# Tuning a minibinder against an Amycolatopsis amidase

The starting design is a 70-residue minibinder that lays its strands and a helix across a largely helical face of an amidase family protein from Amycolatopsis jejuensis. All structures and binding outcomes here are computed predictions, not measurements.

Target sequence: GFFVDGVDPEFRSALEAAVGVLTEAGMVRTSVELPMIEQAQTVHSTILLGESYSVHEKLFRERGELFGESARSRMALASTLPASAYLRALRVRKVFQEEFRKAMADVDVVVTLTSPGPPARFDEQVPRDNGRGAARAAQNRFRRPFSVAGAPAVSVPCGFTKAGLPIGLQIVGRPGDDTTVLTVANAYQQRTDWHKRVPSLPGGGVAEDVC

Starting binder: MSEIRHPIHSLSDGDSKAILYLVTDEDDPDDIRLFVELDGTEYELDEETQEMAPDIYLRFIALDLLKKFN

The predicted pose of the binder on its target:
């Protein structure tokens, strides 16, 4: 499904190992179906476009050539967005938030990868104007639904690729239950040392926000 | 002039008009692209924007059309 499609094999292996650590800590692994994930993506995009266009409309209409290619494309699409579509997206967001709350009722946290794979290298980020935005969207797709849901989430390192790039574990809780998320993150870090490899690792790329 | 342009949505407010076009090629009908014309200026949508536009349109803009056919 959504959280497994297109995942780098090293990242998938790190996630499986991290789940193993959590089950050894006494947590019970279960499956949960998160509803409306595709709708949450569209809700995110619609809200972002509407709000961004509200800030940039006058400049874009007067001097659209000053915007970079990706921003120009988004502003152009946003210019077709009626207020009713934005308001409908806000109402769908509320439905999604309620369905997310229901799905989370029987679990304490959901764990996913923070990203499906390593960030694009500089040369991979430049090859085509159409590919640049898609690369960024791919890296953020596991975080967007939880942002739309308003759910607490933390990212902690759970491994490194052979190239030395960090792999992140995303721990997501019920809206308003930040304490459980932090408790699970702490339990994980008490049993691992991935977070201790911050600042002394040359060229390996360690997340700056690790403990 | 092998391109065929299909206006699929427009939005007007007092002093601006935006038209969303689906553009096809008569010689390659699978080559579908999306353009926006805003106040006479044309913008081709990039790949990421073009991927999101159908979902936004169908879920949040074309609702009344869908209700007419349901």
């Amino acid at each position: 499904g959504f959280f497994v499609d297109g995942v780098d094999p090293e990242f998938r292996s790190a996630l499986e190992a991290a789940v193993g650590v959590l089950t050894e800590a006494g947590m019970v692994r279960t499956s949960v179906e998160l509803p409306m994930i595709e709708q949450a993506q569209t809700v995110h995009s619609t809200i972002l476009l509407g709000e961004s266009y509200s800030v940039h409309e006058k400049l874009f209409r007067e001097r659209g050539e000053l915007f970079g290619e990706s921003a120009r494309s988004r502003m152009a699409l946003a210019s077709t967005l009626p207020a009713s579509a934005y308001l409908r997206a806000l109402r769908v967001r509320k439905v999604f938030q309620e369905e997310f709350r229901k799905a989370m009722a029987d679990v304490d946290v959901v764990v996913t990868l923070t990203s499906p794979g390593p960030p694009a290298r500089f040369d991979e980020q430049v090859p085509r104007d159409n590919g640049r935005g898609a690369a960024r969207a791919a890296q953020n797709r596991f975080r967007r639904p939880f942002s739309v849901a308003g759910a607490p989430a933390v990212s902690v390192p759970c491994g490194f690729t052979k190239a030395g790039l960090p792999i992140g574990l995303q721990i997501v809780g019920r809206p308003g239950d930040d304490t459980t998320v932090l408790t699970v993150a702490n339990a994980y870090q008490q049993r691992t040392d991935w977070h201790k490899r911050v600042p002394s690792l040359p060229g390996g790329g360690v997340a700056e926000d690790v403990c | 002039m092998s391109e065929i342009r299909h206006p699929i949505h427009s939005l007007s407010d007092g002093d601006s008009k935006a038209i969303l076009y689906l553009v096809t090629d008569e010689d390659d009908p699978d080559d579908i692209r999306l353009f926006v014309e805003l106040d006479g200026t044309e913008y081709e949508l990039d790949e990421e924007t073009q991927e999101m536009a159908p979902d936004i349109y169908l879920r949040f803009i074309a609702l009344d059309l869908l209700k007419k056919f349901n």

The binder's strands cover target F60, A76, S79 and T80, while its D15 and D39 engage target R61. Binder D46 and T49 hydrogen-bond to target S73. Further along the helix, the binder's own F60 nestles among target T42, V43, T46, A85, R88, A89 and V92. Each trial mutates the binder, starting from the best design so far.

## Trial 1: Y43I, E47K, I61E

Binder Y43 rests on target F60 and A76, E47 grazes target N130 and G131, and I61 meets target P82. Adding these mutations should make binding weaker, so they are dropped.

I43 keeps both partners, but K47 and E61 make no lasting contact. Replacing a hydrophobic group with a charge beside the target's proline may be the cost.

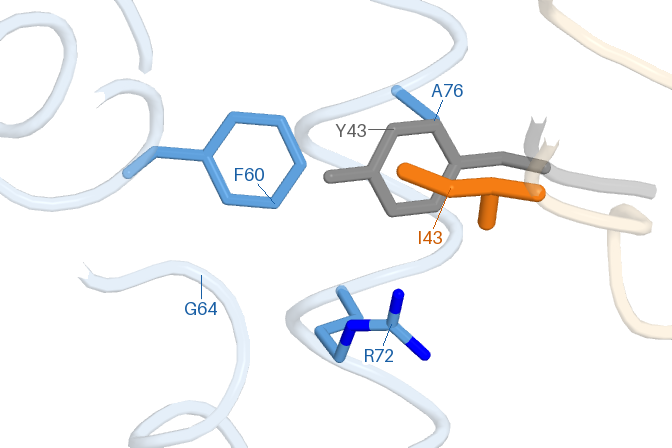
Y43I near target F60 and A76, with the old side chain gray, the new one orange and target residues blue. In every panel, a dashed line is a polar contact in that particular model; the discussion ignores those that don't recur across predictions.

## Trial 2: S2N, R59L, L63V

Binder S2 lies off the interface, R59 leans on target Q39 and T42, and L63 on target R88. With these mutations, predicted affinity rises, and all three are carried forward.

N2 stays free, L59 keeps only target T42, and V63 retains target R88. Binder I56 and Y57 now reach target L81, so the benefit may be indirect.

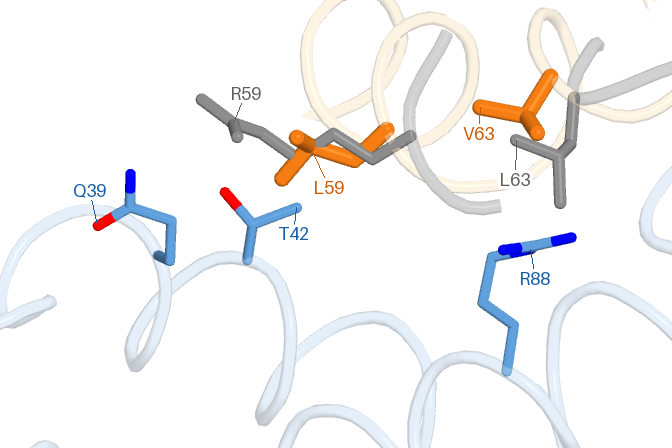
R59L and L63V with target Q39, T42 and R88.

## Trial 3: L45P, D55N, I61F

Binder L45 contacts target S73 and L77, D55 target T42, and I61 target P82. Against the best design so far, the mutations lower predicted affinity and are discarded.

F61 spreads over target L81, P82 and A85, but P45 and N55 only skim the surface. Binder D46 and T49 each lose a hydrogen bond to target S73, perhaps because proline constrains the loop leading into them.

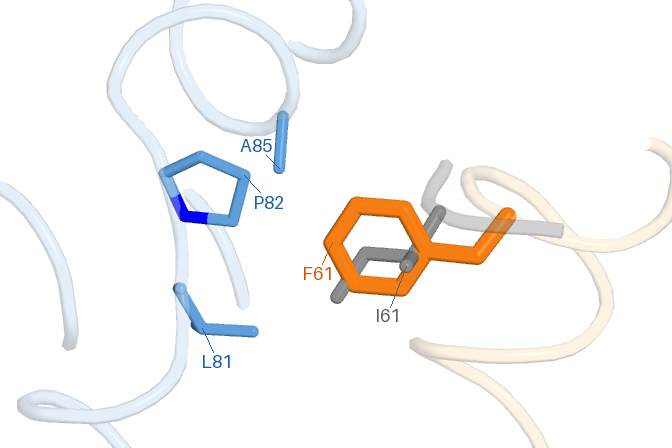
I61F with target L81, P82 and A85.

## Trial 4: D39E, D55Y, F60M

Binder D39 pairs with target R61, D55 touches target T42, and F60 fills its pocket. The mutant's modelled interaction is much weaker than that of the best design so far.

E39 and Y55 keep the same partners. M60, however, moves to target L81 and P82, its backbone hydrogen-bonding to target R88, and binder D15 releases target R61. The vacated pocket is a likely cause.

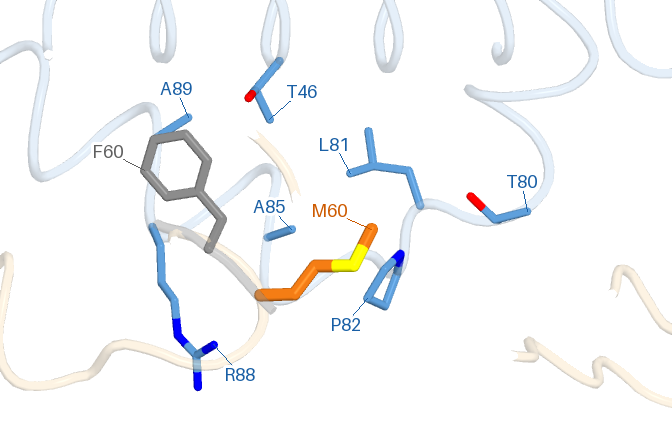
F60M amid target T46, L81, P82 and R88.

## Trial 5: S16E, L38A, D46S

Binder S16 brushes target R61, L38 lies against target F60 and S79, and D46 hydrogen-bonds to target S73. These mutations should make binding far weaker.

No reliable binding arrangement emerges, so new contacts cannot be read. Trimming leucine and removing a carboxylate could loosen two separate anchors.

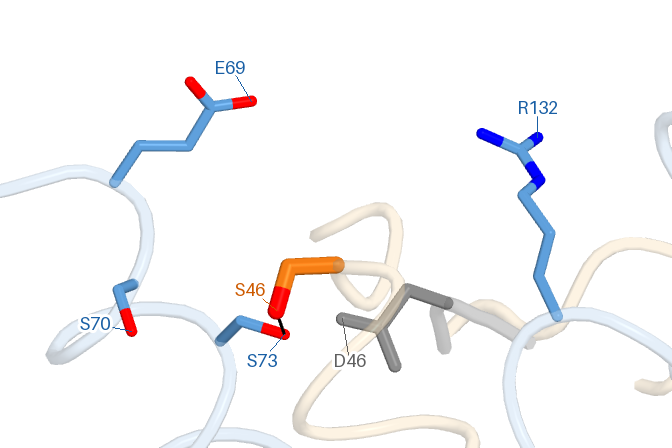
D46S near target S70, S73 and R132.

## Trial 6: E51A, L59R, I61M

Binder E51 grazes target A134, L59 touches target T42, and I61 target P82. With these mutations, computed affinity rises, making this the best design so far.

A51 has no persistent partner, the restored R59 regains target Q39, and M61 spans target P82 and A85, although binder Y57 leaves target L81. Broader packing on either side of binder F60 may help, but no mutation can be credited alone.

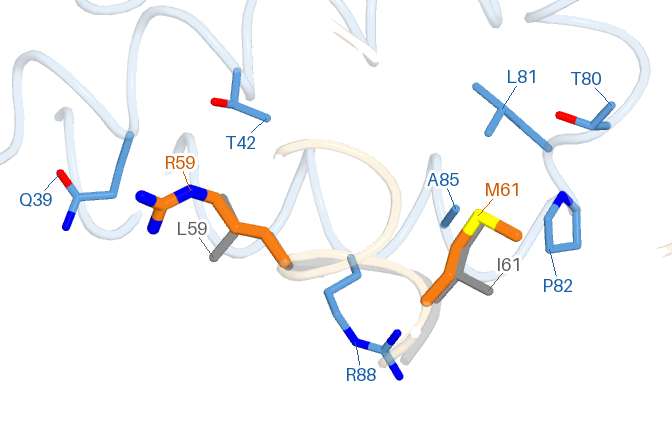
I61M and L59R with target Q39, T42, P82 and A85.

## Trial 7: L11N, D39N, Q50L

Binder L11 covers target T80, L81 and P82, D39 pairs with target R61, and Q50 has no stable contact. Relative to the best design so far, the mutations sharply lower predicted affinity.

The binder shifts. N11 hydrogen-bonds to the backbone of target S79 but leaves L81, and L50 stays free. Neutral N39 cannot form a salt bridge, and binder D15 also loses target R61, which probably contributes.

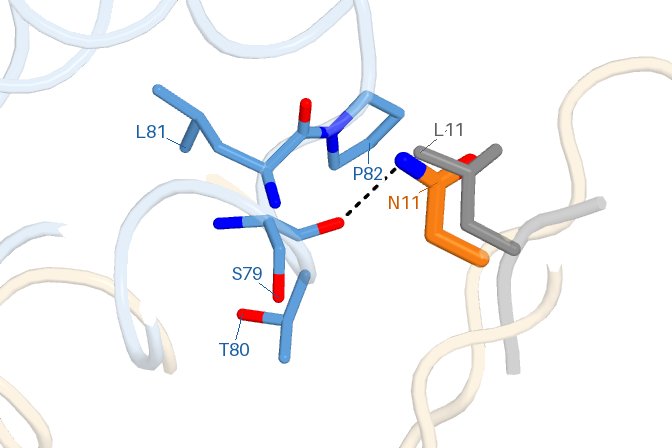
L11N beside target S79, T80, L81 and P82.

## Trial 8: S16D, K17I, L38F

Binder S16 skims target R61, K17 is unengaged, and L38 contacts target F60 and S79. The mutant's predicted interaction is far weaker than that of the best design so far.

D16 forms a salt bridge with target R61, F38 also reaches that arginine, and I17 remains unengaged. Binder D15 and D39 both lose the arginine, suggesting that the new contacts displace a better arrangement.

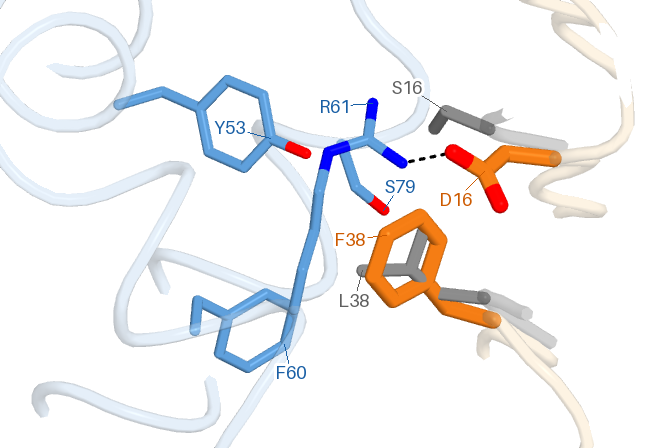
L38F and S16D with target F60, R61 and S79.

## Trial 9: L11V, E47Q, M52N

Binder L11 covers target T80 through P82, and M52 touches target L77. In the current design, E47 rests on target R128 and hydrogen-bonds to the backbone of target D129, close to its like charge. These mutations should weaken binding greatly.

The binder cannot be placed with confidence. Lost hydrophobic packing may outweigh any relief of charge repulsion.

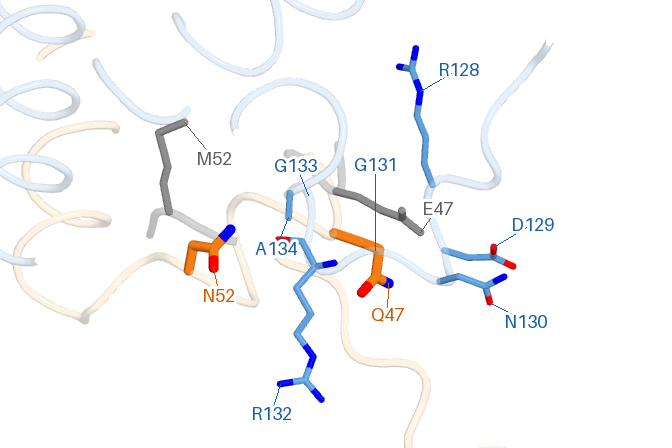
E47Q and M52N, laid onto the earlier pose, with target R128 through A134.

## Trial 10: A18M, L45A, R59L

Binder A18 sits against target S79 and T80, L45 against target S73 and L77, and R59 against target Q39 and T42. With these mutations, predicted affinity falls steeply.

The docking is uncertain. Since L59 was tolerated earlier, crowding at position 18 or lost packing at 45 seems the likelier cause.

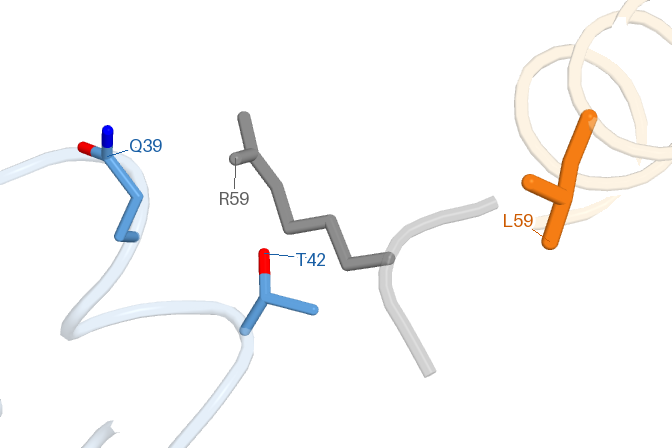
R59L, superimposed on the earlier pose, with target Q39 and T42.

## Trial 11: L38N, Y43F, I56V

Binder L38 contacts target F60 and S79, Y43 target F60 and A76, and I56 target T42 and L81. Against the best design so far, the mutations greatly lower computed affinity.

N38 hydrogen-bonds to target S79, F43 adds target R72, and V56 moves to target S45 and T46. New polar contacts appear elsewhere, but apparently cannot offset reduced cover on target F60 and binder D15's separation from target R61.

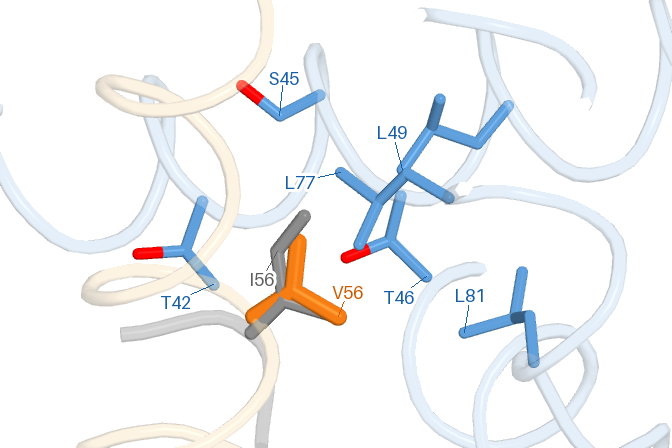
I56V among target T42, S45, T46 and L81.

## Trial 12: L11Y, D46N, F60I

Binder L11 lies over target T80 through P82, D46 holds target S73, and F60 occupies the pocket. The mutant's expected interaction is much weaker than that of the best design so far.

There is no dependable placement to inspect. Branched isoleucine may fill the pocket poorly, though either accompanying mutation could matter too.

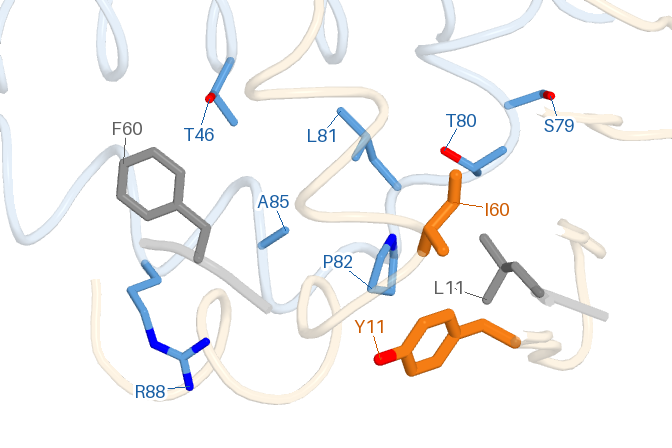
F60I and L11Y, overlaid on the earlier pose, with target T46, T80, P82 and R88.

## Trial 13: S16N, L38F, E47D

Binder S16 grazes target R61, L38 meets target F60 and S79, and E47 engages target R128 and D129. These mutations should make binding far weaker.

The binder shifts, with N16 still grazing target R61 and the shorter D47 only brushing target R132 and G133. F38 again presses on target R61 while binder D15 and D39 lose it, suggesting that the ring crowds this site.

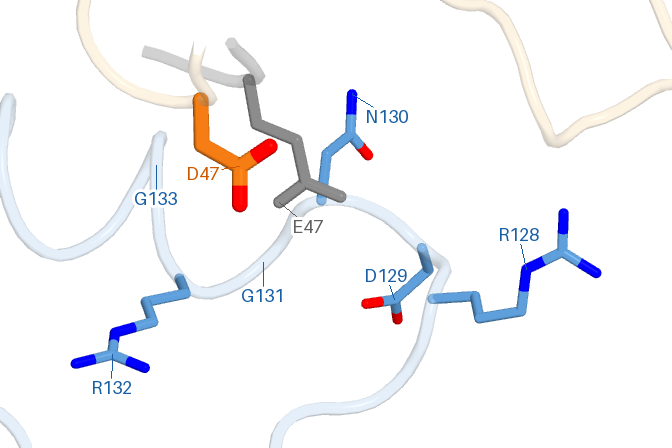
E47D beside target R128 through G133.

## Trial 14: E48L, A53V, F60L

Binder E48 lightly touches target S70 and A137, A53 abuts target L77, and F60 sits in the pocket. With these mutations, predicted affinity drops sharply.

No trustworthy complex results. Leucine may underfill the pocket, or valine may crowd target L77.

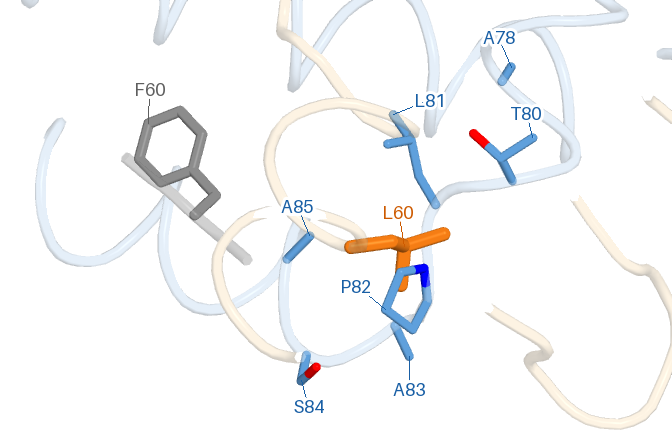
F60L, mapped onto the earlier pose, near target L81, P82 and A85.

## Trial 15: A18L, E47L, M52G

Binder A18 contacts target S79 and T80, E47 target R128 and D129, and M52 target L77. Compared with the best design so far, the mutations lower predicted affinity greatly.

The binder's position is unresolved. Plausibly, L18 is too bulky, L47 forfeits a hydrogen bond, and glycine both removes packing and destabilizes the helix.

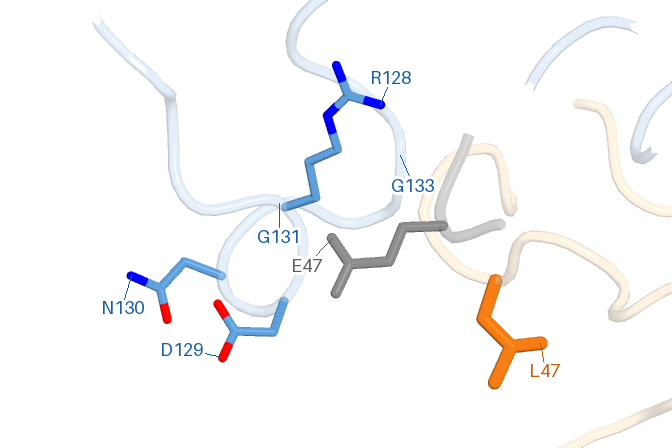
E47L, laid onto the earlier pose, near target R128 and D129.

## The resulting design: S2N, E51A, I61M, L63V

The best design overall comes from trial 6. It retains S2N and L63V from trial 2, adds E51A and I61M, and returns position 59 to arginine.

Final binder: MNEIRHPIHSLSDGDSKAILYLVTDEDDPDDIRLFVELDGTEYELDEETQAMAPDIYLRFMAVDLLKKFN

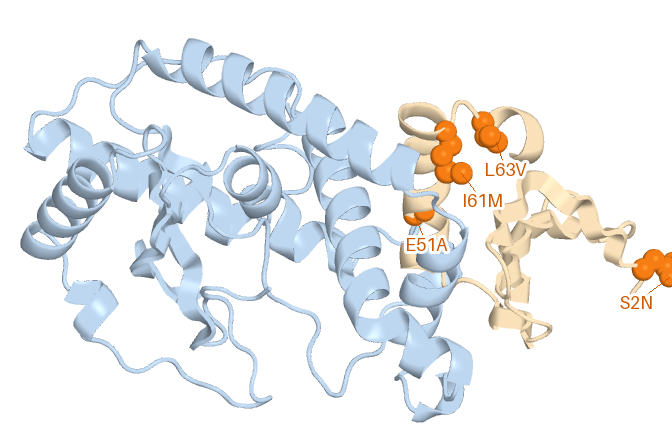
The final complex, with the target pale blue, the binder pale orange and side chains that differ from the start as orange spheres.

## What this target wants

Because mutations came in groups, preferences at single positions are inferences. The predictions favor phenylalanine at binder position 60, flanked by the long, flexible R59 and M61. They also favor hydrophobic cover over target F60 and A76 through P82, supplied by binder L11, L38, Y43, L45 and M52, with small alanines at 18 and 53.

The favored polar anchors are binder D15 and D39 on target R61, D46 and T49 on target S73, and possibly E47 reaching the backbone of target D129.

The predictions argue against replacing binder F60, enlarging A18, resizing L38 or making it polar, and placing proline at 45 or an acid at 61. They also favor preserving existing anchors over adding contacts: every variant in which binder D15 is seen to release target R61 is predicted to bind far more weakly, whatever it gains elsewhere.